The target was a Single Cache domain-containing protein, possibly just one domain of it, with this sequence: MNGKALFTNILLLGGLFCSASSAFSQSSPPTSEVAKQTEALVDKAAALIDSKGQEAFSAFRVKGSEWFHGDTYLFVYDLKANVLLNPAFPAREGTNVSGQKDTNGKLLHDVMIQTAETKGSGWVDYMFLRPGQTEPSHKWTYVKAVKINGTPGLVGSGFYSE

Its site consisted mostly of loops, with a few helix and strand residues. The binder was a nanobody that started as: QVQLQESGGGLVQAGGSLRLSCAASGFTISDYSMGWYRQAPGKEREFVAWIKRSGKASYADSVKGRFTISRDNAKNTVYLQMNSLKPEDTAVYYCARFDAKDGFFDYYWGQGTQVTVSS

Modelled complex:
Amino acid sequence: MNGKALFTNILLLGGLFCSASSAFSQSSPPTSEVAKQTEALVDKAAALIDSKGQEAFSAFRVKGSEWFHGDTYLFVYDLKANVLLNPAFPAREGTNVSGQKDTNGKLLHDVMIQTAETKGSGWVDYMFLRPGQTEPSHKWTYVKAVKINGTPGLVGSGFYSE
Amino acid sequence: QVQLQESGGGLVQAGGSLRLSCAASGFTISDYSMGWYRQAPGKEREFVAWIKRSGKASYADSVKGRFTISRDNAKNTVYLQMNSLKPEDTAVYYCARFDAKDGFFDYYWGQGTQVTVSS
Repeated sequence: MNGKALFTNILLLGGLFCSASSAFSQSSPPTSEVAKQTEALVDKAAALIDSKGQEAFSAFRVKGSEWFHGDTYLFVYDLKANVLLNPAFPAREGTNVSGQKDTNGKLLHDVMIQTAETKGSGWVDYMFLRPGQTEPSHKWTYVKAVKINGTPGLVGSGFYSE
Repeated sequence: QVQLQESGGGLVQAGGSLRLSCAASGFTISDYSMGWYRQAPGKEREFVAWIKRSGKASYADSVKGRFTISRDNAKNTVYLQMNSLKPEDTAVYYCARFDAKDGFFDYYWGQGTQVTVSS
């Protein structure tokens, strides 16, 4: 959920078992058509990966398709933070992104993996490059856990709010 | 040769003000997003403020309303005006040029300038 620590002081006449909340909380974008479309796209991609494994990836690379157009693209990681698919930034494929931070110091990729591992799916926001741009923009990304030929991973897509 | 040289740090009483400068050479700041980051002893370097080529600025929540990032393209210099300083603002402040390519984040860092805020 929000990643907050929880404990209770029941011996003090009841109360909350958690006295502290960590700063590592997750949020969702405001409700919007683009957010709904992003979730639907990721859900559809996850289903395709679960059924076809890596064979699904060729469809996701087709420029102009529902999967890859404008600022919309899919990416796939394994749970060790290796980039398996990124048609918008293909130089990232085959690299390990564990520990990488956005311009605000957020461990965006590790948070995505944690989200997929602990919740199965969820939203993450961070600063990232639009395709073809060199300045970061704020991005909302939906990630969902998948199995890629039986190997655990995640698929994600997002939209830029700037 | 690309260089970023910070200046303007020092010791200041809580509630006081400082203005940091970052003189750039070897490139033109108007072509880049520029920023300020800080690092307190034993802590990770953290975001303070950055400014896009368009002039749009972003700030960490902890400094919003107190700090202002700006640029002077004629002097090839980026500034950080720091008002209402608190002891928790004590850190080495680094100027940065955002150096992104092909989906990779990278930074060109300055040498840093110490800011110490006393009670």

Numbering runs sequentially along each chain rather than by an antibody scheme. Initially, the nanobody's framework met the target's Lys101–Asn104 loop, CDR1 and CDR2 gathered around target Glu135 and Pro136, and CDR3 reached target Arg92, Phe128 and Leu129. All structures and outcomes here came from computational prediction, and none was measured in an experiment.

## Round 1: Phe105Met

In CDR3, Phe105 lay against target Asp102, Phe128 and Leu129. With methionine there, the nanobody was predicted to bind about as well, and the starting design remained the running best. Met105 touched target Leu129 and Pro136, apparently an even trade of packing.

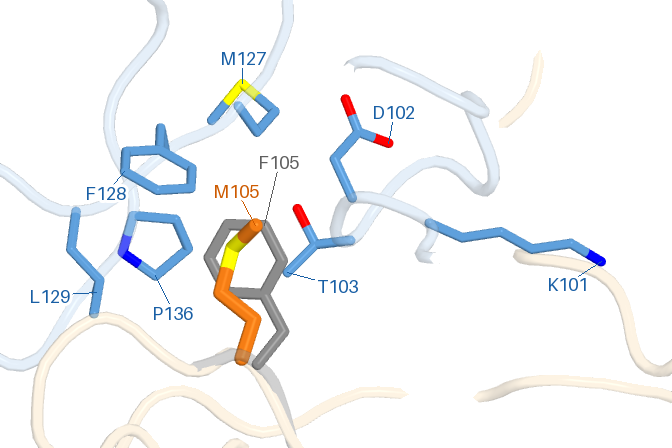
Phe105Met near target Phe128, Leu129 and Pro136, with the old side chain gray, the new one orange and target residues blue. Here and below, any dashes link polar atoms that lie close in one sampled model; some don't hold up in repeat predictions, and the text doesn't count them.

## Round 2: Ser33Asn

Ser33 in CDR1 hydrogen-bonded to target Glu135. Asparagine made binding far less likely, by the model, and was dropped. No reliable pose emerged, leaving the cause uncertain, though a larger polar group may have fitted this spot poorly.

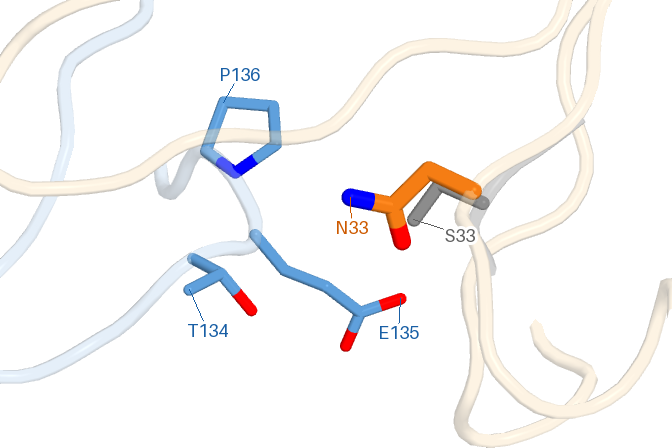
Ser33Asn, laid onto the earlier design's pose, beside target Thr134, Glu135 and Pro136.

## Round 3: Tyr107Phe

This change removed the hydroxyl from CDR3's Tyr107, which grazed target Asp102 and Thr103. Predicted binding hardly moved, so tyrosine stayed. The phenylalanine ring rested on target Thr103, suggesting that the hydroxyl was dispensable.

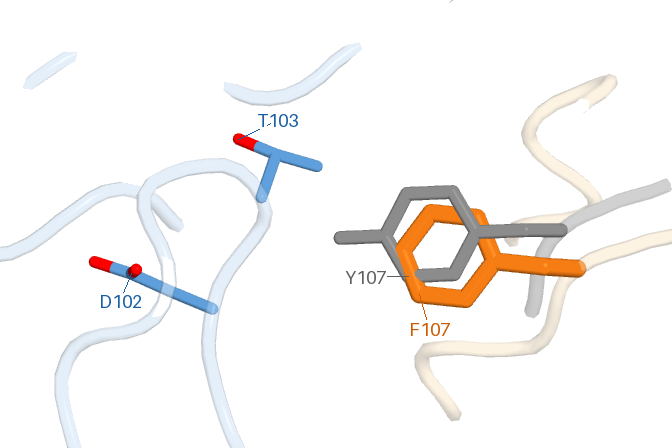
Tyr107Phe beside target Asp102 and Thr103.

## Round 4: Ala100Gly

Ala100 in CDR3 sat against target Leu129. The glycine variant was predicted to bind better and became the running best. Gly100 only brushed target Leu129 and Thr134, and binder Phe105 lost its packing on that leucine, so the contacts did not explain the gain.

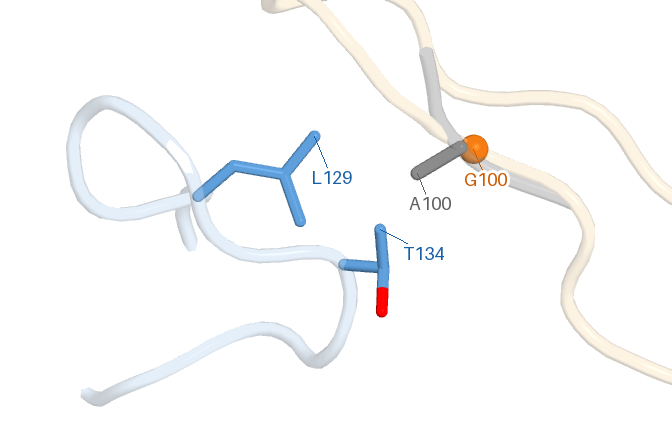
Ala100Gly beside target Leu129 and Thr134.

## Round 5: Phe105Glu

Glutamate replaced Phe105, whose ring now met target Asp102, Thr103 and Phe128. The variant was predicted to bind far worse and was discarded. It could not be placed with confidence, but a negative charge was probably unwelcome between an aspartate and hydrophobic side chains.

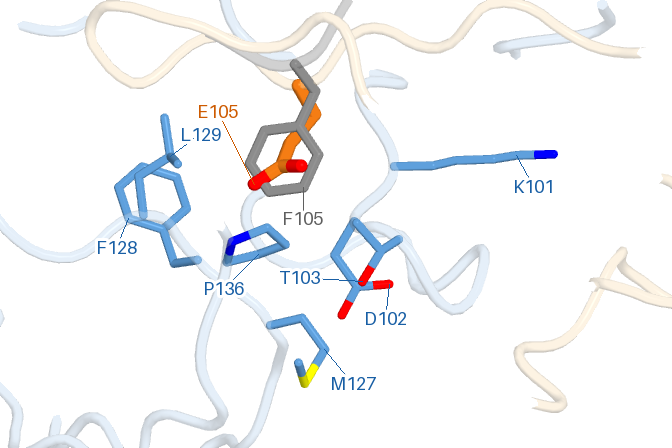
Phe105Glu among target Asp102, Thr103, Phe128 and Leu129.

## Round 6: Lys101Arg

The binder's Lys101, in CDR3, lightly touched target Leu129 and Thr134. Arginine left the design about as likely to bind, by the model, and was not adopted. It made the same faint contacts, as might be expected of a peripheral position keeping its charge.

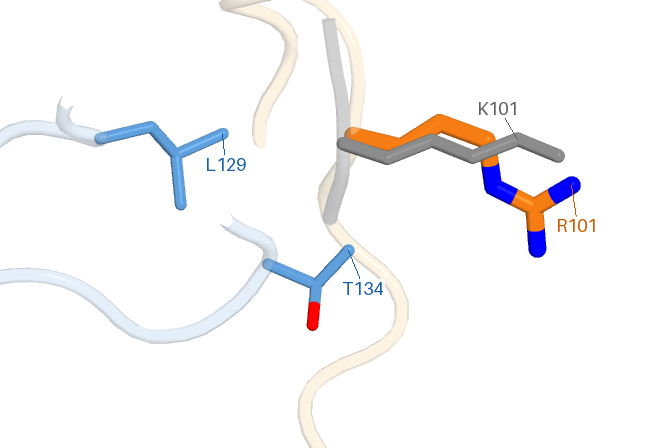
Lys101Arg near target Leu129 and Thr134.

## Round 7: Lys52Asn, Phe98Leu, Phe104Trp, Phe105Trp

Lys52 in CDR2 lay along target Glu135, hydrogen-bonded to the Pro136 backbone and formed a salt bridge with Glu162. In CDR3, Phe98 touched target Thr103, Leu129 and Pro136; Phe104 met target Ala91 and Arg92; and Phe105 met target Asp102, Thr103 and Phe128.

Together, the four changes made binding far less likely, by the model, and none was kept. There was no dependable pose. Lost charge pairing or crowding by two tryptophans could have contributed, but no single change could be blamed.

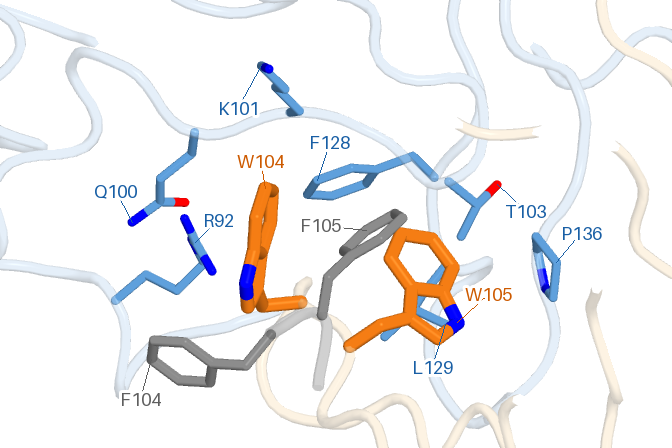
Phe104Trp and Phe105Trp near target Arg92, Thr103, Phe128 and Leu129.

## Round 8: Tyr107His

In the running best, Tyr107 leaned on target Thr103. With histidine, the nanobody was predicted to bind far worse, and the change was rejected. His107 found no consistent target contact. Since phenylalanine had been tolerated, the position seemed to need a larger, less polar ring than histidine's.

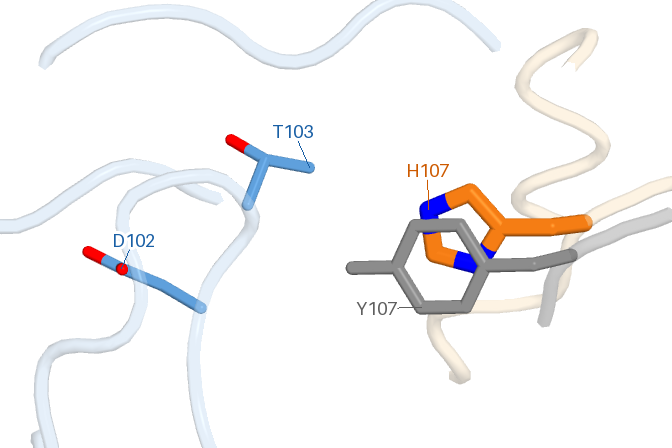
Tyr107His beside target Asp102 and Thr103.

## Round 9: Tyr32Val, Asp102Ile, Phe104Leu, Tyr107Lys

Tyr32 in CDR1 skimmed target Glu135, and the binder's Asp102 in CDR3 skimmed target Phe89, Arg92 and Leu129. Phe104 rested on target Ala91 and Arg92, and Tyr107 on target Thr103.

By the model, this combination was far less likely to bind, so the running best stood. No trustworthy pose was found. Removing three aromatic rings may have cost packing, though their effects could not be separated.

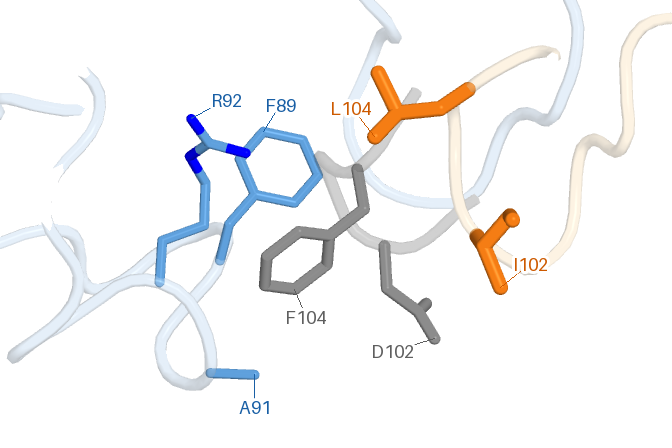
Phe104Leu and Asp102Ile, laid onto the earlier design's pose, near target Phe89, Ala91 and Arg92.

## Round 10: Lys52Phe

Lys52, which engaged target Glu135, Pro136 and Glu162, was now changed alone. The phenylalanine variant was predicted to bind far worse and was set aside. Its pose was uncertain, but an uncharged ring could supply neither the salt bridge nor the hydrogen bond, a likely handicap beside two glutamates.

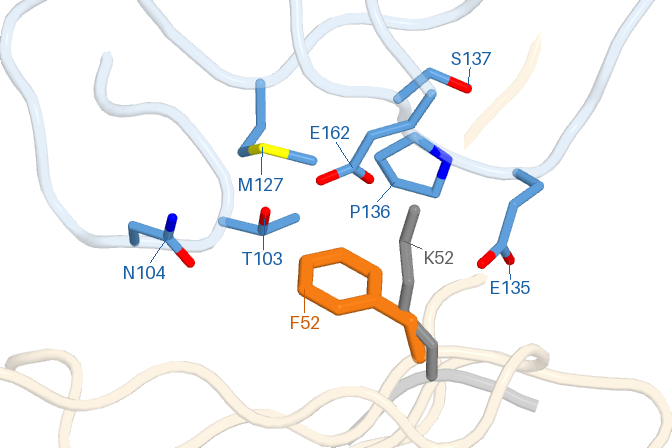
Lys52Phe among target Glu135, Pro136 and Glu162.

## Round 11: Gly100Val

Gly100 had only glancing contact with target Leu129 and Thr134. Valine made the design more likely to bind, by the model, and was carried forward.

Val100 packed against both residues. Binder Trp50 and Ser58 gained hydrogen bonds to target Thr103 and Asn104 respectively, and binder Asp102 settled against target Ala91, while binder Phe98, Phe104 and Phe105 each gave up some packing. The new contacts plausibly outweighed the losses. Size alone was no explanation, since glycine had beaten alanine.

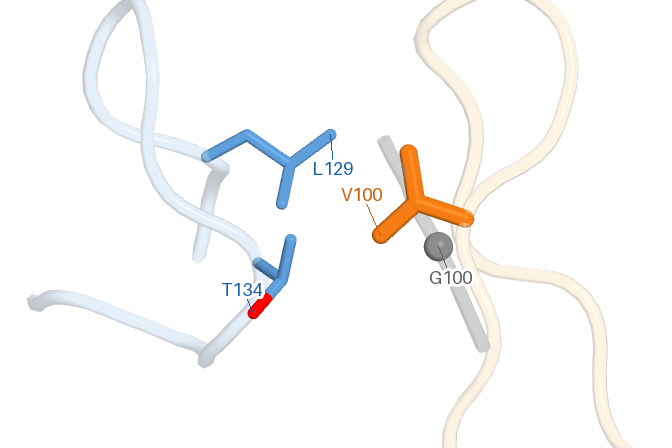
Gly100Val beside target Leu129 and Thr134.

## Round 12: Phe98Leu, Asp99Arg, Val100Ala, Tyr107Phe

All four changes fell in CDR3. Phe98 had touched target Thr103 and Pro136, Asp99 had no stable target partner, Val100 covered target Leu129 and Thr134, and Tyr107 grazed target Asp102 and Thr103.

The variant was predicted to bind worse and was not kept. Leu98 held target Thr103 but lost Pro136, and Ala100 kept valine's partners. Arg99 brushed target Thr134, Phe107 brushed target Thr103, and binder Phe104 lost contact with target Val97. Thinner hydrophobic packing was one possible cause.

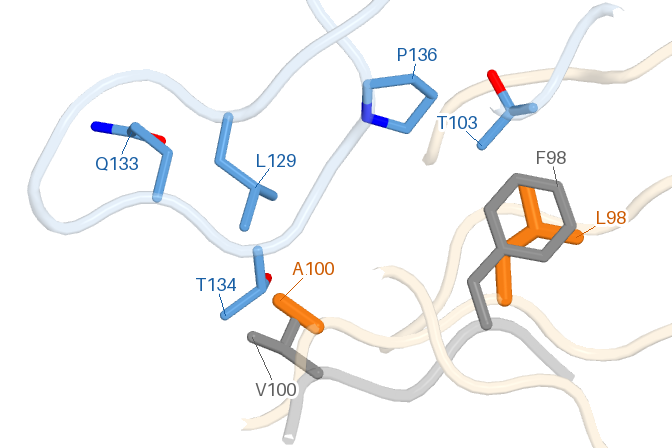
Val100Ala and Phe98Leu near target Thr103, Leu129, Thr134 and Pro136.

## Round 13: Phe105Met

By now Phe105 was nestled among target Thr103, Phe128, Leu129, Glu135 and Pro136. Methionine, neutral in round 1, this time made binding far less likely, by the model, and phenylalanine stayed.

Met105 retained only target Thr103, Leu129 and Pro136. The contacts that binder Trp50, Ser58 and Asp102 had gained in round 11 also vanished, suggesting that this arrangement depended on the ring.

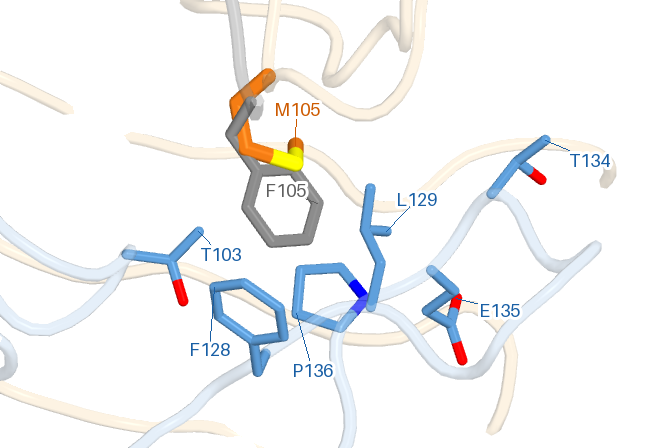
Phe105Met among target Thr103, Phe128, Leu129, Glu135 and Pro136.

## Round 14: Ser33Met

Ser33 both touched and hydrogen-bonded to target Glu135. With methionine, predicted binding was essentially unchanged, and the running best held. Met33 spanned target Thr103, Glu135 and Pro136, perhaps offsetting losses nearby: binder Trp50 lost its bond to target Thr103 and its packing on Pro136, and binder Lys52 lost its salt bridge.

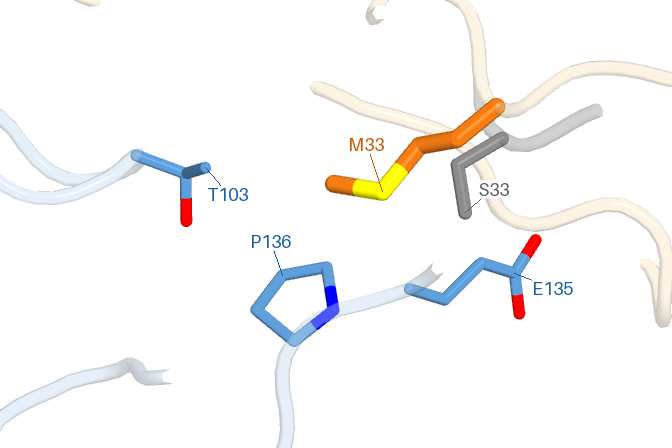
Ser33Met beside target Thr103, Glu135 and Pro136.

## Round 15: Ser33Met, Ser58Asp, Phe105Met, Tyr107Phe

Ser33 hydrogen-bonded to target Glu135, and CDR2's Ser58 to target Asn104. Phe105 occupied the patch around target Phe128 and Leu129, while Tyr107 lightly met target Asp102 and Thr103.

The combination was predicted to bind better and became the running best. The pose shifted. Met33 lay against target Thr103, Glu135 and Pro136; Asp58 kept the bond to target Asn104; Met105 reached target Asp102, Phe128, Leu129 and Pro136; and Phe107 rested on target Thr103. Binder Arg53 gained a hydrogen bond to target Thr134, and binder Phe98 regained target Leu129, although binder Trp50 and Asp102 lost contacts.

Three of these changes had been neutral or harmful alone, so they may have suited the shifted pose jointly. Ser58Asp was never tried by itself and could not be given the credit.

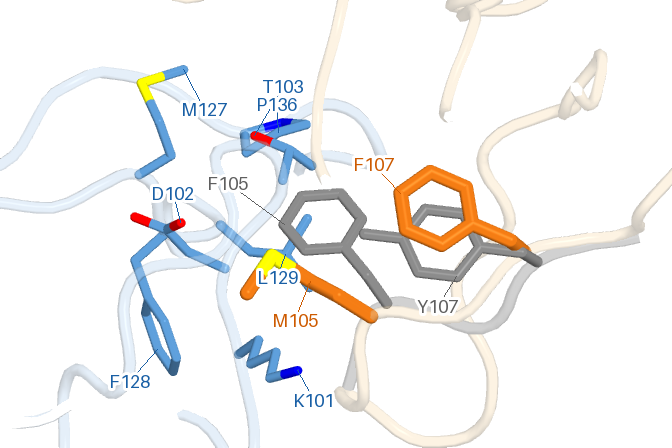
Phe105Met and Tyr107Phe near target Asp102, Thr103, Phe128, Leu129 and Pro136.

## Round 16: Asp102Ser

The binder's Asp102 just reached target Ala91. The serine variant was predicted to bind about equally well and was not adopted. Ser102 kept that light touch, suggesting the charge mattered little, though binder Arg53 lost its bond to target Thr134.

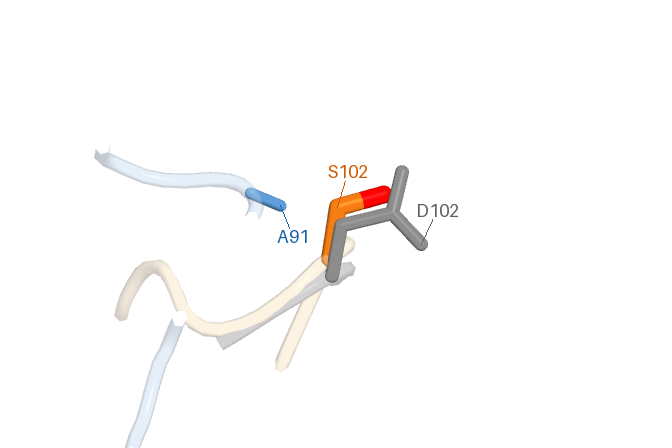
Asp102Ser beside target Ala91.

## The final design and what the predictions favored

The best design came from round 15 and was predicted to bind far better than the start, with a confidently modelled interface. It carried Ser33Met, Ser58Asp, Ala100Val, Phe105Met and Tyr107Phe.

Final sequence: QVQLQESGGGLVQAGGSLRLSCAASGFTISDYMMGWYRQAPGKEREFVAWIKRSGKADYADSVKGRFTISRDNAKNTVYLQMNSLKPEDTAVYYCARFDVKDGFMDFYWGQGTQVTVSS

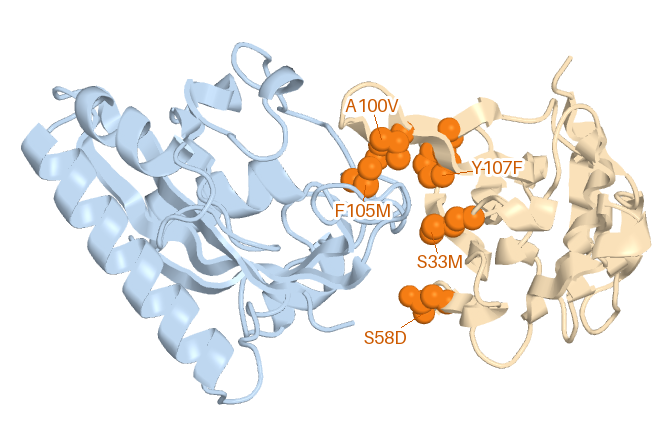
The final complex, with the target pale blue, the binder pale orange and side chains that differ from the start as orange spheres.

The predictions favored positive CDR2 side chains facing the target's acidic residues, with binder Lys52 and Lys56 paired to target Glu162 and binder Arg53 to target Glu135. Of these, only Lys52 was tested. Around target Thr103, Phe128, Leu129 and Pro136, they favored hydrophobic packing from binder Phe98 and Val100, phenylalanine or tyrosine at 107, and phenylalanine or, depending on its neighbors, methionine at 105. Binder position 33 accepted serine or methionine, and either serine or aspartate at 58 could hydrogen-bond to target Asn104.

Binder Tyr37, Glu44, Phe47 and Trp50 held the target's Lys101–Asn104 loop, and binder Gly103 and Phe104 met target Arg92, but none was changed alone.

The predictions argued against asparagine at binder position 33, phenylalanine at 52, glutamate at 105 and histidine at 107. They also favored judging each change in context, since Phe105Met was neutral in one design, very costly in another and part of the best.